# Substitutions in an antibody against a KTSC domain

The target is a KTSC domain-containing protein from Thiotrichales, or possibly one domain of it. The binding site spreads over its strands, its N-terminus, and nearby loop and helix residues.

Target sequence: MQYYQNLSGKSGVSTYAVSDDAILVEFRSGATYLYTEAQVGKANFSAMQALAKQGKGLSSFIARQVRKTFMKKFV

Starting antibody Fv: VH: QVQLVQSGAEVKKPGASVKVSCKASGYNFTNSFINWVRQATGQGLEWMGGMDPNNGDKGYAQKFQGRVTMTTNTAISTAYMELSSLRSEDTAVYYCVRLDLQTTGALLSRVYDPWGQGTLVTVSS VL: QSVLTQPPSASGTPGQRVTISCSGSSSNIGRGSVSWYQQLPGTAPKLLIYSNNKRLSGVPDRFSGSKSGTSASLAIGGLQSEDEADYYCAANLPDDIMGLVFGGGTRLTVL

Here is the predicted structure of the unmutated complex.
């Protein structure tokens, strides 16, 4: 997992990892979610990859645009 | 040590069903996917489907839609694959395989390891 | 009828380097990652290479994988008699976290 830069200082996202068609997002709560391009759509997935690398806006994007459209939640 | 141990060989008649079990140990069963792959004698490998033991989500190869059912019992860390309406061409060794999602820095990897020892199912009249 | 194309056989002598090719398309190898499996006679497949070129722990470094475009390759350097086995490539299905497509397999003979 790569540490999320959290440039806002307010994000609940801790770490992430990506492939061509999936992104794994760990939150500070300890919960980790797998999102796939198939589940969230091409546009949303491309945005998630970019926001993860930029270190800003990923948590709010998930909350607003992706919501609960994850493939798997890890406990 | 991560292990998958499968049930023993089965002999079935055409039209019957078979249910193969796969007991997992050495890892958190609900944190990985379980997949099933078969191999007819002298033939190649064929992915049948998989499931998430945590939420019960399943994906079956189109060839097996309507004949295959994949289930788990998380209390005993065991996966099951049931194949119905058996034909002679279903004679094969059936493998369970863990799909683990592993990370190296920002890279997400799909790791199909380990494999169970295999279960021979023979369908003969 | 396999989605990925492998040569049905390959051979080499001890100490040589052999390569096994795996041809796919833009919908599998071109978008996803490749893995390689060794199957010794009478045994279950064993993962060698995942994510195109990463060796599983315990796999000798004479095994290496690569991917270019819609094709992948497994190379075995310093060939040994115990390398005689069937080798399968696989690729992730597009947009399916669990799905795999396999090559038809390559039977490697060590002469």
């Amino acid at each position: 997992m790569q540490y999320y830069q959290n440039l806002s200082g307010k994000s609940g996202v801790s770490t992430y990892a990506v492939s061509d068609d999936a992104i794994l997002v760990e939150f500070r709560s300890g919960a980790t979610y797998l999102y796939t391009e198939a589940q969230v759509g091409k546009a949303n997935f491309s945005a998630m990859q970019a926001l993860a690398k930029q270190g800003k806006g990923l948590s709010s994007f998930i909350a607003r645009q992706v919501r609960k459209t994850f493939m798997k939640k890890f406990v | 040590q991560v292990q998958l141990v499968q049930s023993g060989a089965e002999v079935k008649k055409p039209g019957a069903s078979v249910k193969v079990s796969c007991k997992a140990s050495g890892y958190n069963f609900t944190n990985s996917f379980i997949n099933w792959v078969r191999q007819a004698t002298g033939q190649g490998l064929e992915w049948m489907g998989g499931m998430d033991p945590n939420n019960g989500d399943k994906g079956y190869a189109q060839k097996f839609q309507g004949r295959v059912t994949m289930t788990t019992n998380t209390a005993i860390s065991t996966a099951y694959m049931e194949l119905s309406s058996l034909r002679s061409e279903d004679t094969a060794v059936y493998y369970c395989v863990r799909l683990d999602l592993q990370t190296t820095g920002a890279l997400l990897s799909r790791v199909y390891d380990p494999w169970g020892q295999g279960t021979l199912v023979t369908v003969s009249s | 009828q396999s989605v990925l194309t492998q040569p049905p056989s390959a051979s080499g002598t001890p100490g040589q380097r052999v390569t096994i090719s795996c041809s796919g398309s833009s919908s599998n190898i071109g978008r996803g990652s490749v893995s390689w499996y060794q199957q010794l006679p009478g045994t279950a497949p064993k993962l060698l290479i995942y994510s195109n070129n990463k060796r599983l722990s315990g796999v000798p470094d004479r095994f290496s994988g690569s991917k270019s475009g819609t094709s992948a390759s497994l190379a075995i350097g310093g060939l040994q008699s115990e390398d005689e086995a069937d080798y399968y490539c696989a690729a992730n299905l597009p947009d399916d976290i669990m799905g795999l497509v396999f090559g038809g397999g390559t039977r490697l003979t060590v002469l």

HC and LC mark the binder's heavy and light chains, each numbered sequentially rather than by an antibody scheme. All structures and binding effects here come from computation, and none has been measured.

At the start, the third HC loop, CDR-H3, lies against target M1, Q2 and the region from A17 to L24. CDR-H1 and CDR-H2 meet target K72, while the LC sits near target L34, E37 and M71. Each mutant is made from the running best and compared with it, and a substitution is kept only if it ranks higher.

## HC D57→Q

What happens when this CDR-H2 aspartate becomes glutamine? The mutant ranks higher and becomes the running best. HC D57 only grazes target M71, whereas glutamine rests against it. A longer, uncharged side chain plausibly makes a better neighbor for methionine.

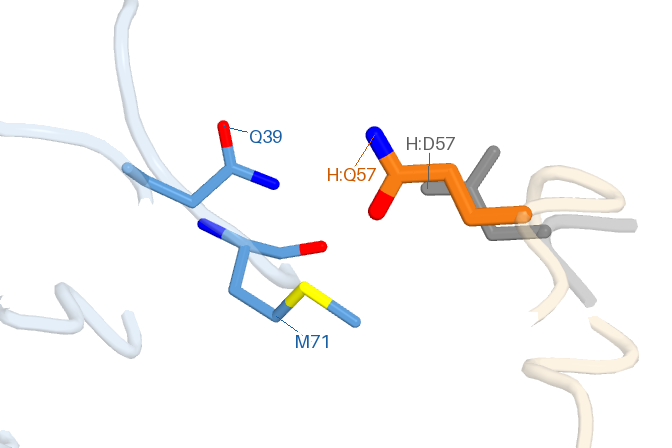
HC D57→Q beside target Q39 and M71, with the old side chain gray, the new one orange and target residues blue. Throughout, dashed lines are the polar contacts of just the one model drawn; the text goes by what most predictions agree on, which may be fewer bonds.

## HC F33→G

How does glycine fare in place of this CDR-H1 phenylalanine? It is computed to be strongly unfavorable. The ring lies against target L34, M71 and K72, and without it no reliable bound arrangement emerges. Its broad nonpolar surface probably helps seat the antibody.

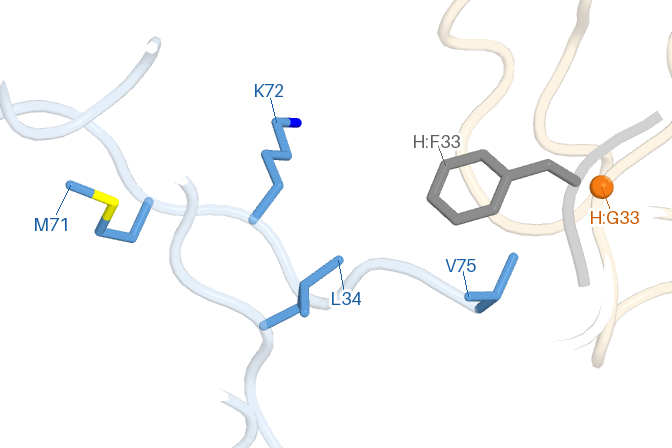
HC F33→G with target L34, M71, K72 and V75.

## HC R110→N

What follows from trading this CDR-H3 arginine for asparagine? Predicted binding falls sharply. Arginine forms a salt bridge with target D21, which short, neutral asparagine cannot reproduce. That loss is a likely cause, though the mutant cannot be placed on the target with confidence.

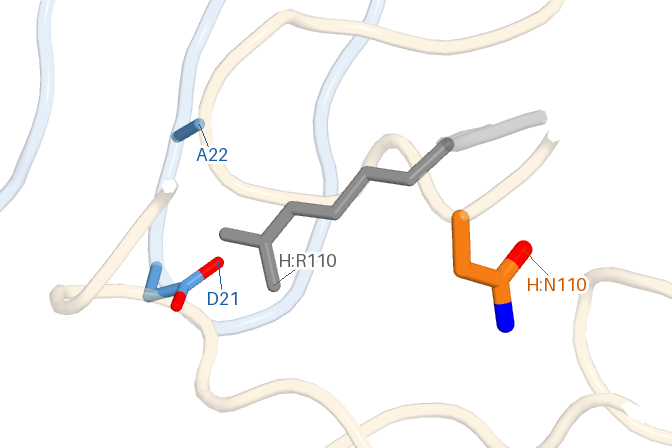
HC R110→N overlaid on the earlier pose, with target D21 and A22.

## LC P94→R

What does arginine do in place of this CDR-L3 proline? It is predicted to boost binding and joins HC Q57 in the running best. Proline has no lasting contact with the target. Arginine forms a salt bridge with target E37, hydrogen-bonds to the backbone of D20, and lies against D20 and D21. A long, positive side chain appears well matched to this acidic patch.

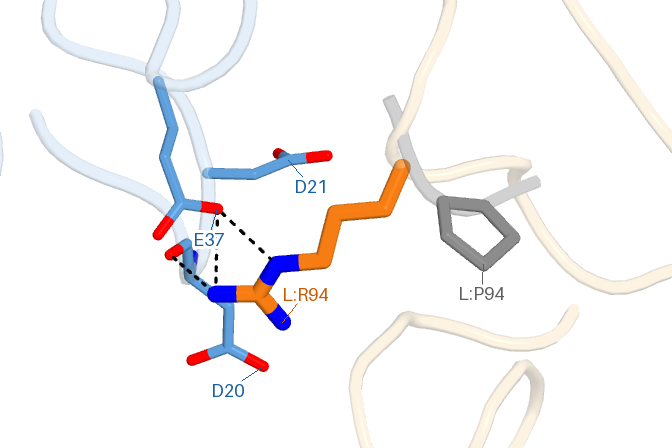
LC P94→R with target D20, D21 and E37.

## HC A106→G

What is the effect of removing this CDR-H3 methyl group? The mutant ranks lower. Glycine keeps the backbone hydrogen bond with target V18 but gives up alanine's packing against target Q2, and LC R94 no longer rests on target D20. Lost packing and a looser loop may both contribute.

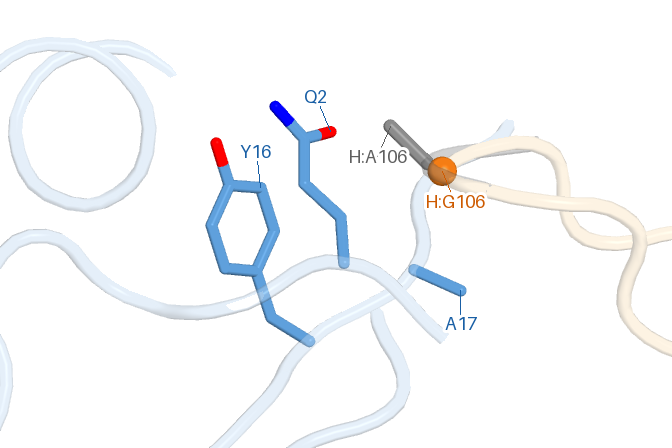
HC A106→G with target Q2, Y16 and A17.

## LC D96→N

Does neutralizing this CDR-L3 aspartate alter the ranking? It stays about level, so the substitution is not kept. Neither residue holds a steady contact with the target. Elsewhere, HC N55 loses its hydrogen bond to the backbone of target M71, at little apparent cost.

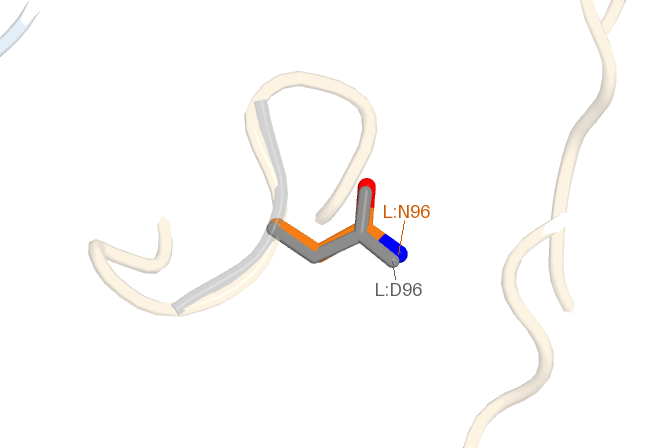
LC D96→N, with no target residue close enough to draw.

## HC R110→D

How does aspartate compare with arginine here? It is computed to be highly unfavorable, and the model settles on no dependable complex. Aspartate cannot form arginine's salt bridge with target D21, and would presumably bring one negative charge toward another.

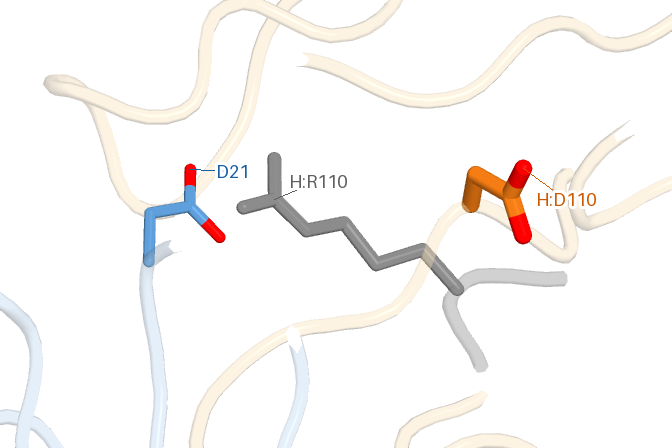
HC R110→D overlaid on the earlier pose, with target D21.

## HC R110→E

And what of glutamate at the same position? It is predicted to diminish binding, though less severely. The salt bridge gives way to like charges close together at target D21. LC R94 also loses its hydrogen bond and packing with target D20, and LC I97 its packing with target T36. Repulsion cannot be the whole explanation, since neutral asparagine brings a larger drop. Glutamate's extra length may compensate a little.

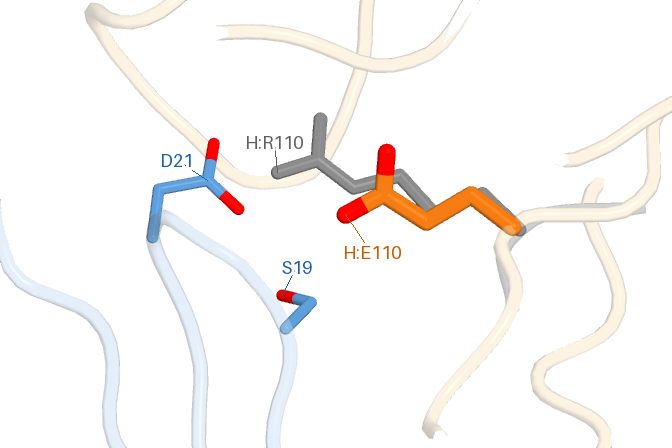
HC R110→E with target S19 and D21.

## HC G105→I

What happens when this CDR-H3 glycine becomes isoleucine? The mutant ranks far lower. Its backbone hydrogen bonds with target M1 and Q2 survive, but nearby HC T103 loses its bond to the backbone of target M1. A bulky, branched residue may strain the loop, although the contacts only partly account for so large a drop.

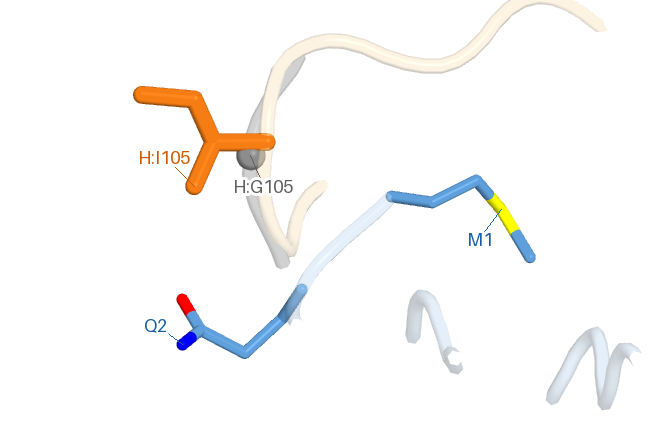
HC G105→I with target M1 and Q2.

## HC L108→R

What does arginine do in place of this CDR-H3 leucine? It greatly diminishes predicted binding. Leucine nestles among target A17, V18, A22, I23 and L24, and shares a backbone hydrogen bond with V18. The mutant has no trustworthy placement, probably because burying a charge against this nonpolar patch is costly.

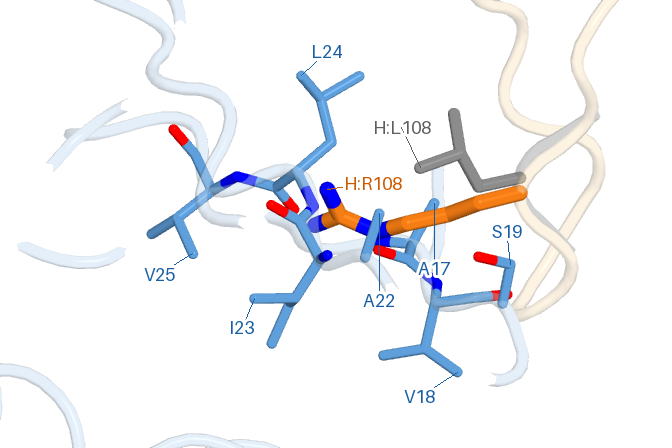
HC L108→R overlaid on the earlier pose, with target residues including A17, V18, A22 and L24.

## HC S32→Y

How does tyrosine fare in place of this CDR-H1 serine? The substitution is computed to be unfavorable. Both residues merely brush target K72, so the ring adds bulk without new packing. LC R94 loses its hydrogen bond to the backbone of target D20, but the contacts do not reveal how the two changes are linked.

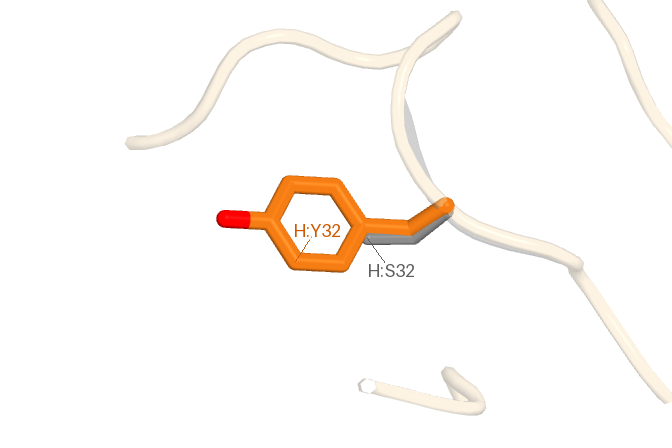
HC S32→Y, with no target residue near enough to show.

## LC I97→M

What comes of exchanging this CDR-L3 isoleucine for methionine? Predicted binding is essentially unchanged, and isoleucine stays. Either side chain lies against target L34, T36 and M71, suggesting that the patch accepts different nonpolar shapes. New packing between LC M98 and target M71 brings no clear gain.

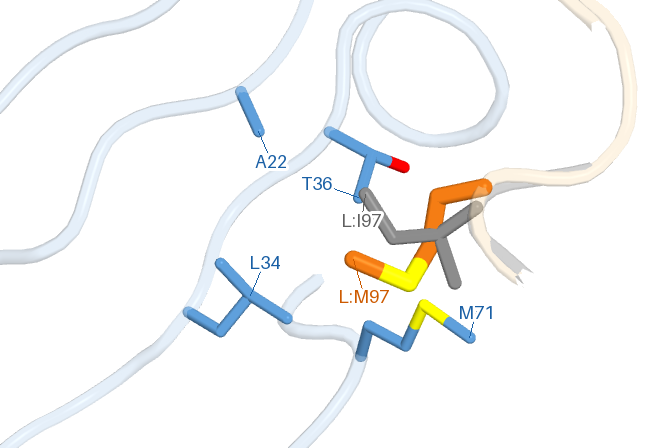
LC I97→M with target A22, L34, T36 and M71.

## HC R110→K

How does lysine compare with this arginine? The two rank about equally, and arginine is retained. Lysine preserves the salt bridge with target D21. Elsewhere, HC Q57 gains contacts with target Q39 and M71, and HC L108 with target S19, while LC R94 stops packing against target D21. Set beside asparagine, aspartate and glutamate, lysine suggests that HC position 110 needs a positive charge on a long side chain.

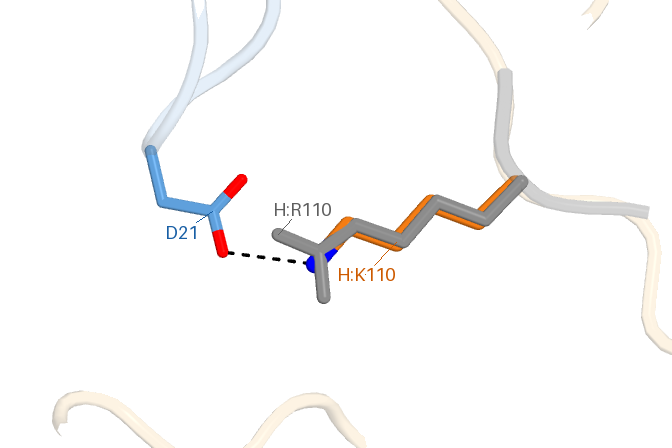
HC R110→K with target D21.

## HC L107→F

What is the effect of an aromatic ring at this CDR-H3 position? It is computed to be roughly neutral and is not carried forward. Leucine and phenylalanine both just skim target A17 and V18, so this side chain seems to contribute little to the interface.

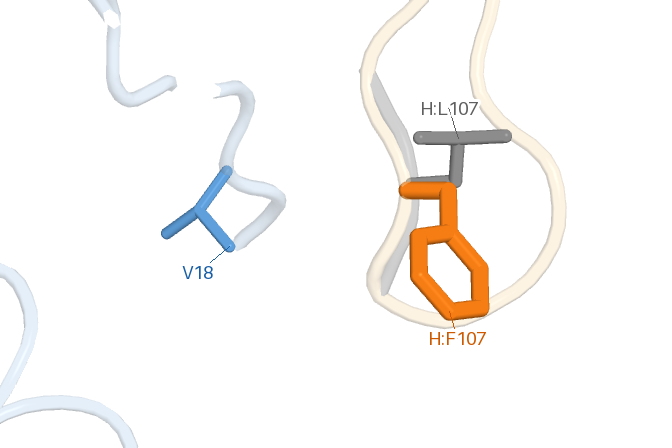
HC L107→F with target V18.

## HC N55→G

How does glycine fare in place of this CDR-H2 asparagine? It is computed to be favorable and enters the running best. Asparagine's hydrogen bond to the backbone of target M71 disappears, and glycine makes no stable contact of its own. However, HC Q57 gains hydrogen bonds to target Q39 and to the backbones of F70 and M71. Glycine may supply the room or flexibility that lets the glutamine settle there.

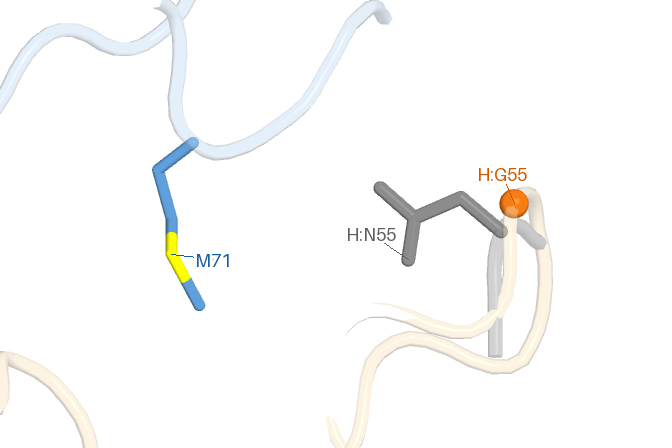
HC N55→G with target M71.

## HC L108→P

What follows when proline replaces this leucine? The mutant ranks far lower, with no convincing bound arrangement. Leucine covers target A17, V18, A22 and L24 and pairs with the backbone of V18. Proline has less reach, lacks a backbone NH and restricts the loop, so it may disrupt both the packing and the pairing.

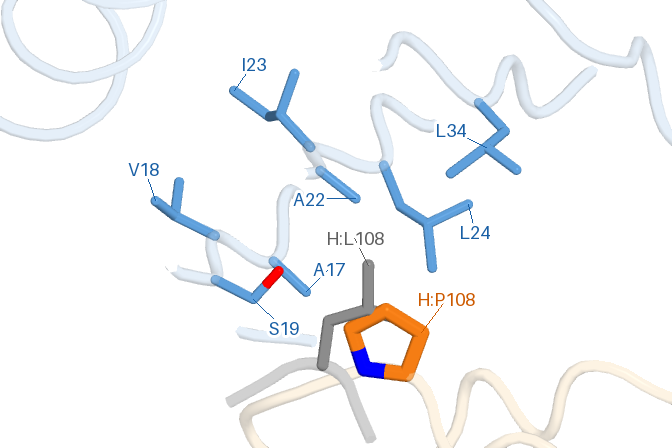
HC L108→P overlaid on the earlier pose, with target residues including A17, V18, A22 and L24.

## LC I97→L

Does moving this side chain's branch point make a difference? Predicted binding hardly shifts, and the running best stands. Leucine keeps isoleucine's contacts with target T36 and M71 but not L34. HC Q57 loses its bond to the backbone of target F70, while LC R31 is no longer near the like charge of target K42. These changes may offset each other.

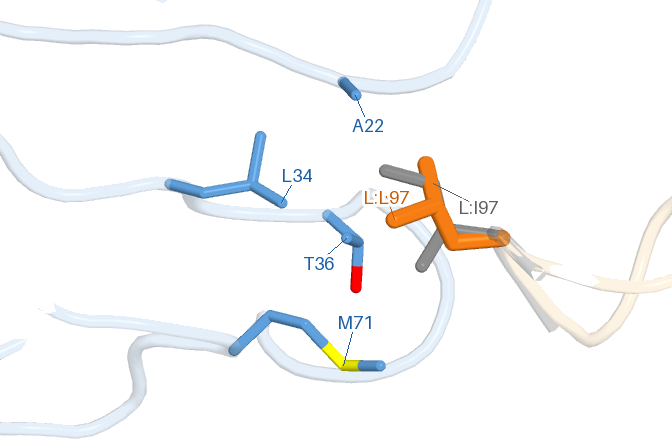
LC I97→L with target A22, L34, T36 and M71.

## The resulting design

The overall best carries HC D57→Q, LC P94→R and HC N55→G. It ranks far higher than the starting antibody, and its interface is predicted with confidence.

Final sequence: VH: QVQLVQSGAEVKKPGASVKVSCKASGYNFTNSFINWVRQATGQGLEWMGGMDPNGGQKGYAQKFQGRVTMTTNTAISTAYMELSSLRSEDTAVYYCVRLDLQTTGALLSRVYDPWGQGTLVTVSS VL: QSVLTQPPSASGTPGQRVTISCSGSSSNIGRGSVSWYQQLPGTAPKLLIYSNNKRLSGVPDRFSGSKSGTSASLAIGGLQSEDEADYYCAANLRDDIMGLVFGGGTRLTVL

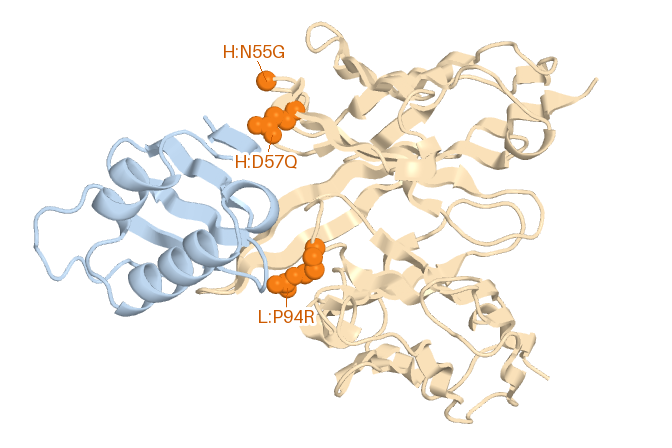
The whole final complex, with the target pale blue, the binder pale orange and side chains that differ from the start as orange spheres.

## What this target wants from a binder

The predictions favor nonpolar side chains over the target's strands: leucine at HC 108 against target A17, V18, A22 and L24, and phenylalanine at HC 33 against target L34, M71 and K72. LC 97 is more accommodating, accepting isoleucine, leucine or methionine.

They also favor long, positive side chains facing the acidic patch, with arginine or lysine at HC 110 for target D21 and arginine at LC 94 for target D20, D21 and E37. In CDR-H2, the preferred pair is glutamine at HC 57, bonding to target Q39, F70 and M71, with glycine at HC 55. The salt bridge from HC D52 to target K72 is present in both the starting and final designs, though no mutant tests it.

Along target M1, Q2 and V18, the modelled CDR-H3 does best with HC G105 and A106 making backbone hydrogen bonds. The predictions argue against branched bulk at HC 105, tyrosine at HC 32, glycine at HC 33 or 106, arginine or proline at HC 108, and loss of the positive charge at HC 110.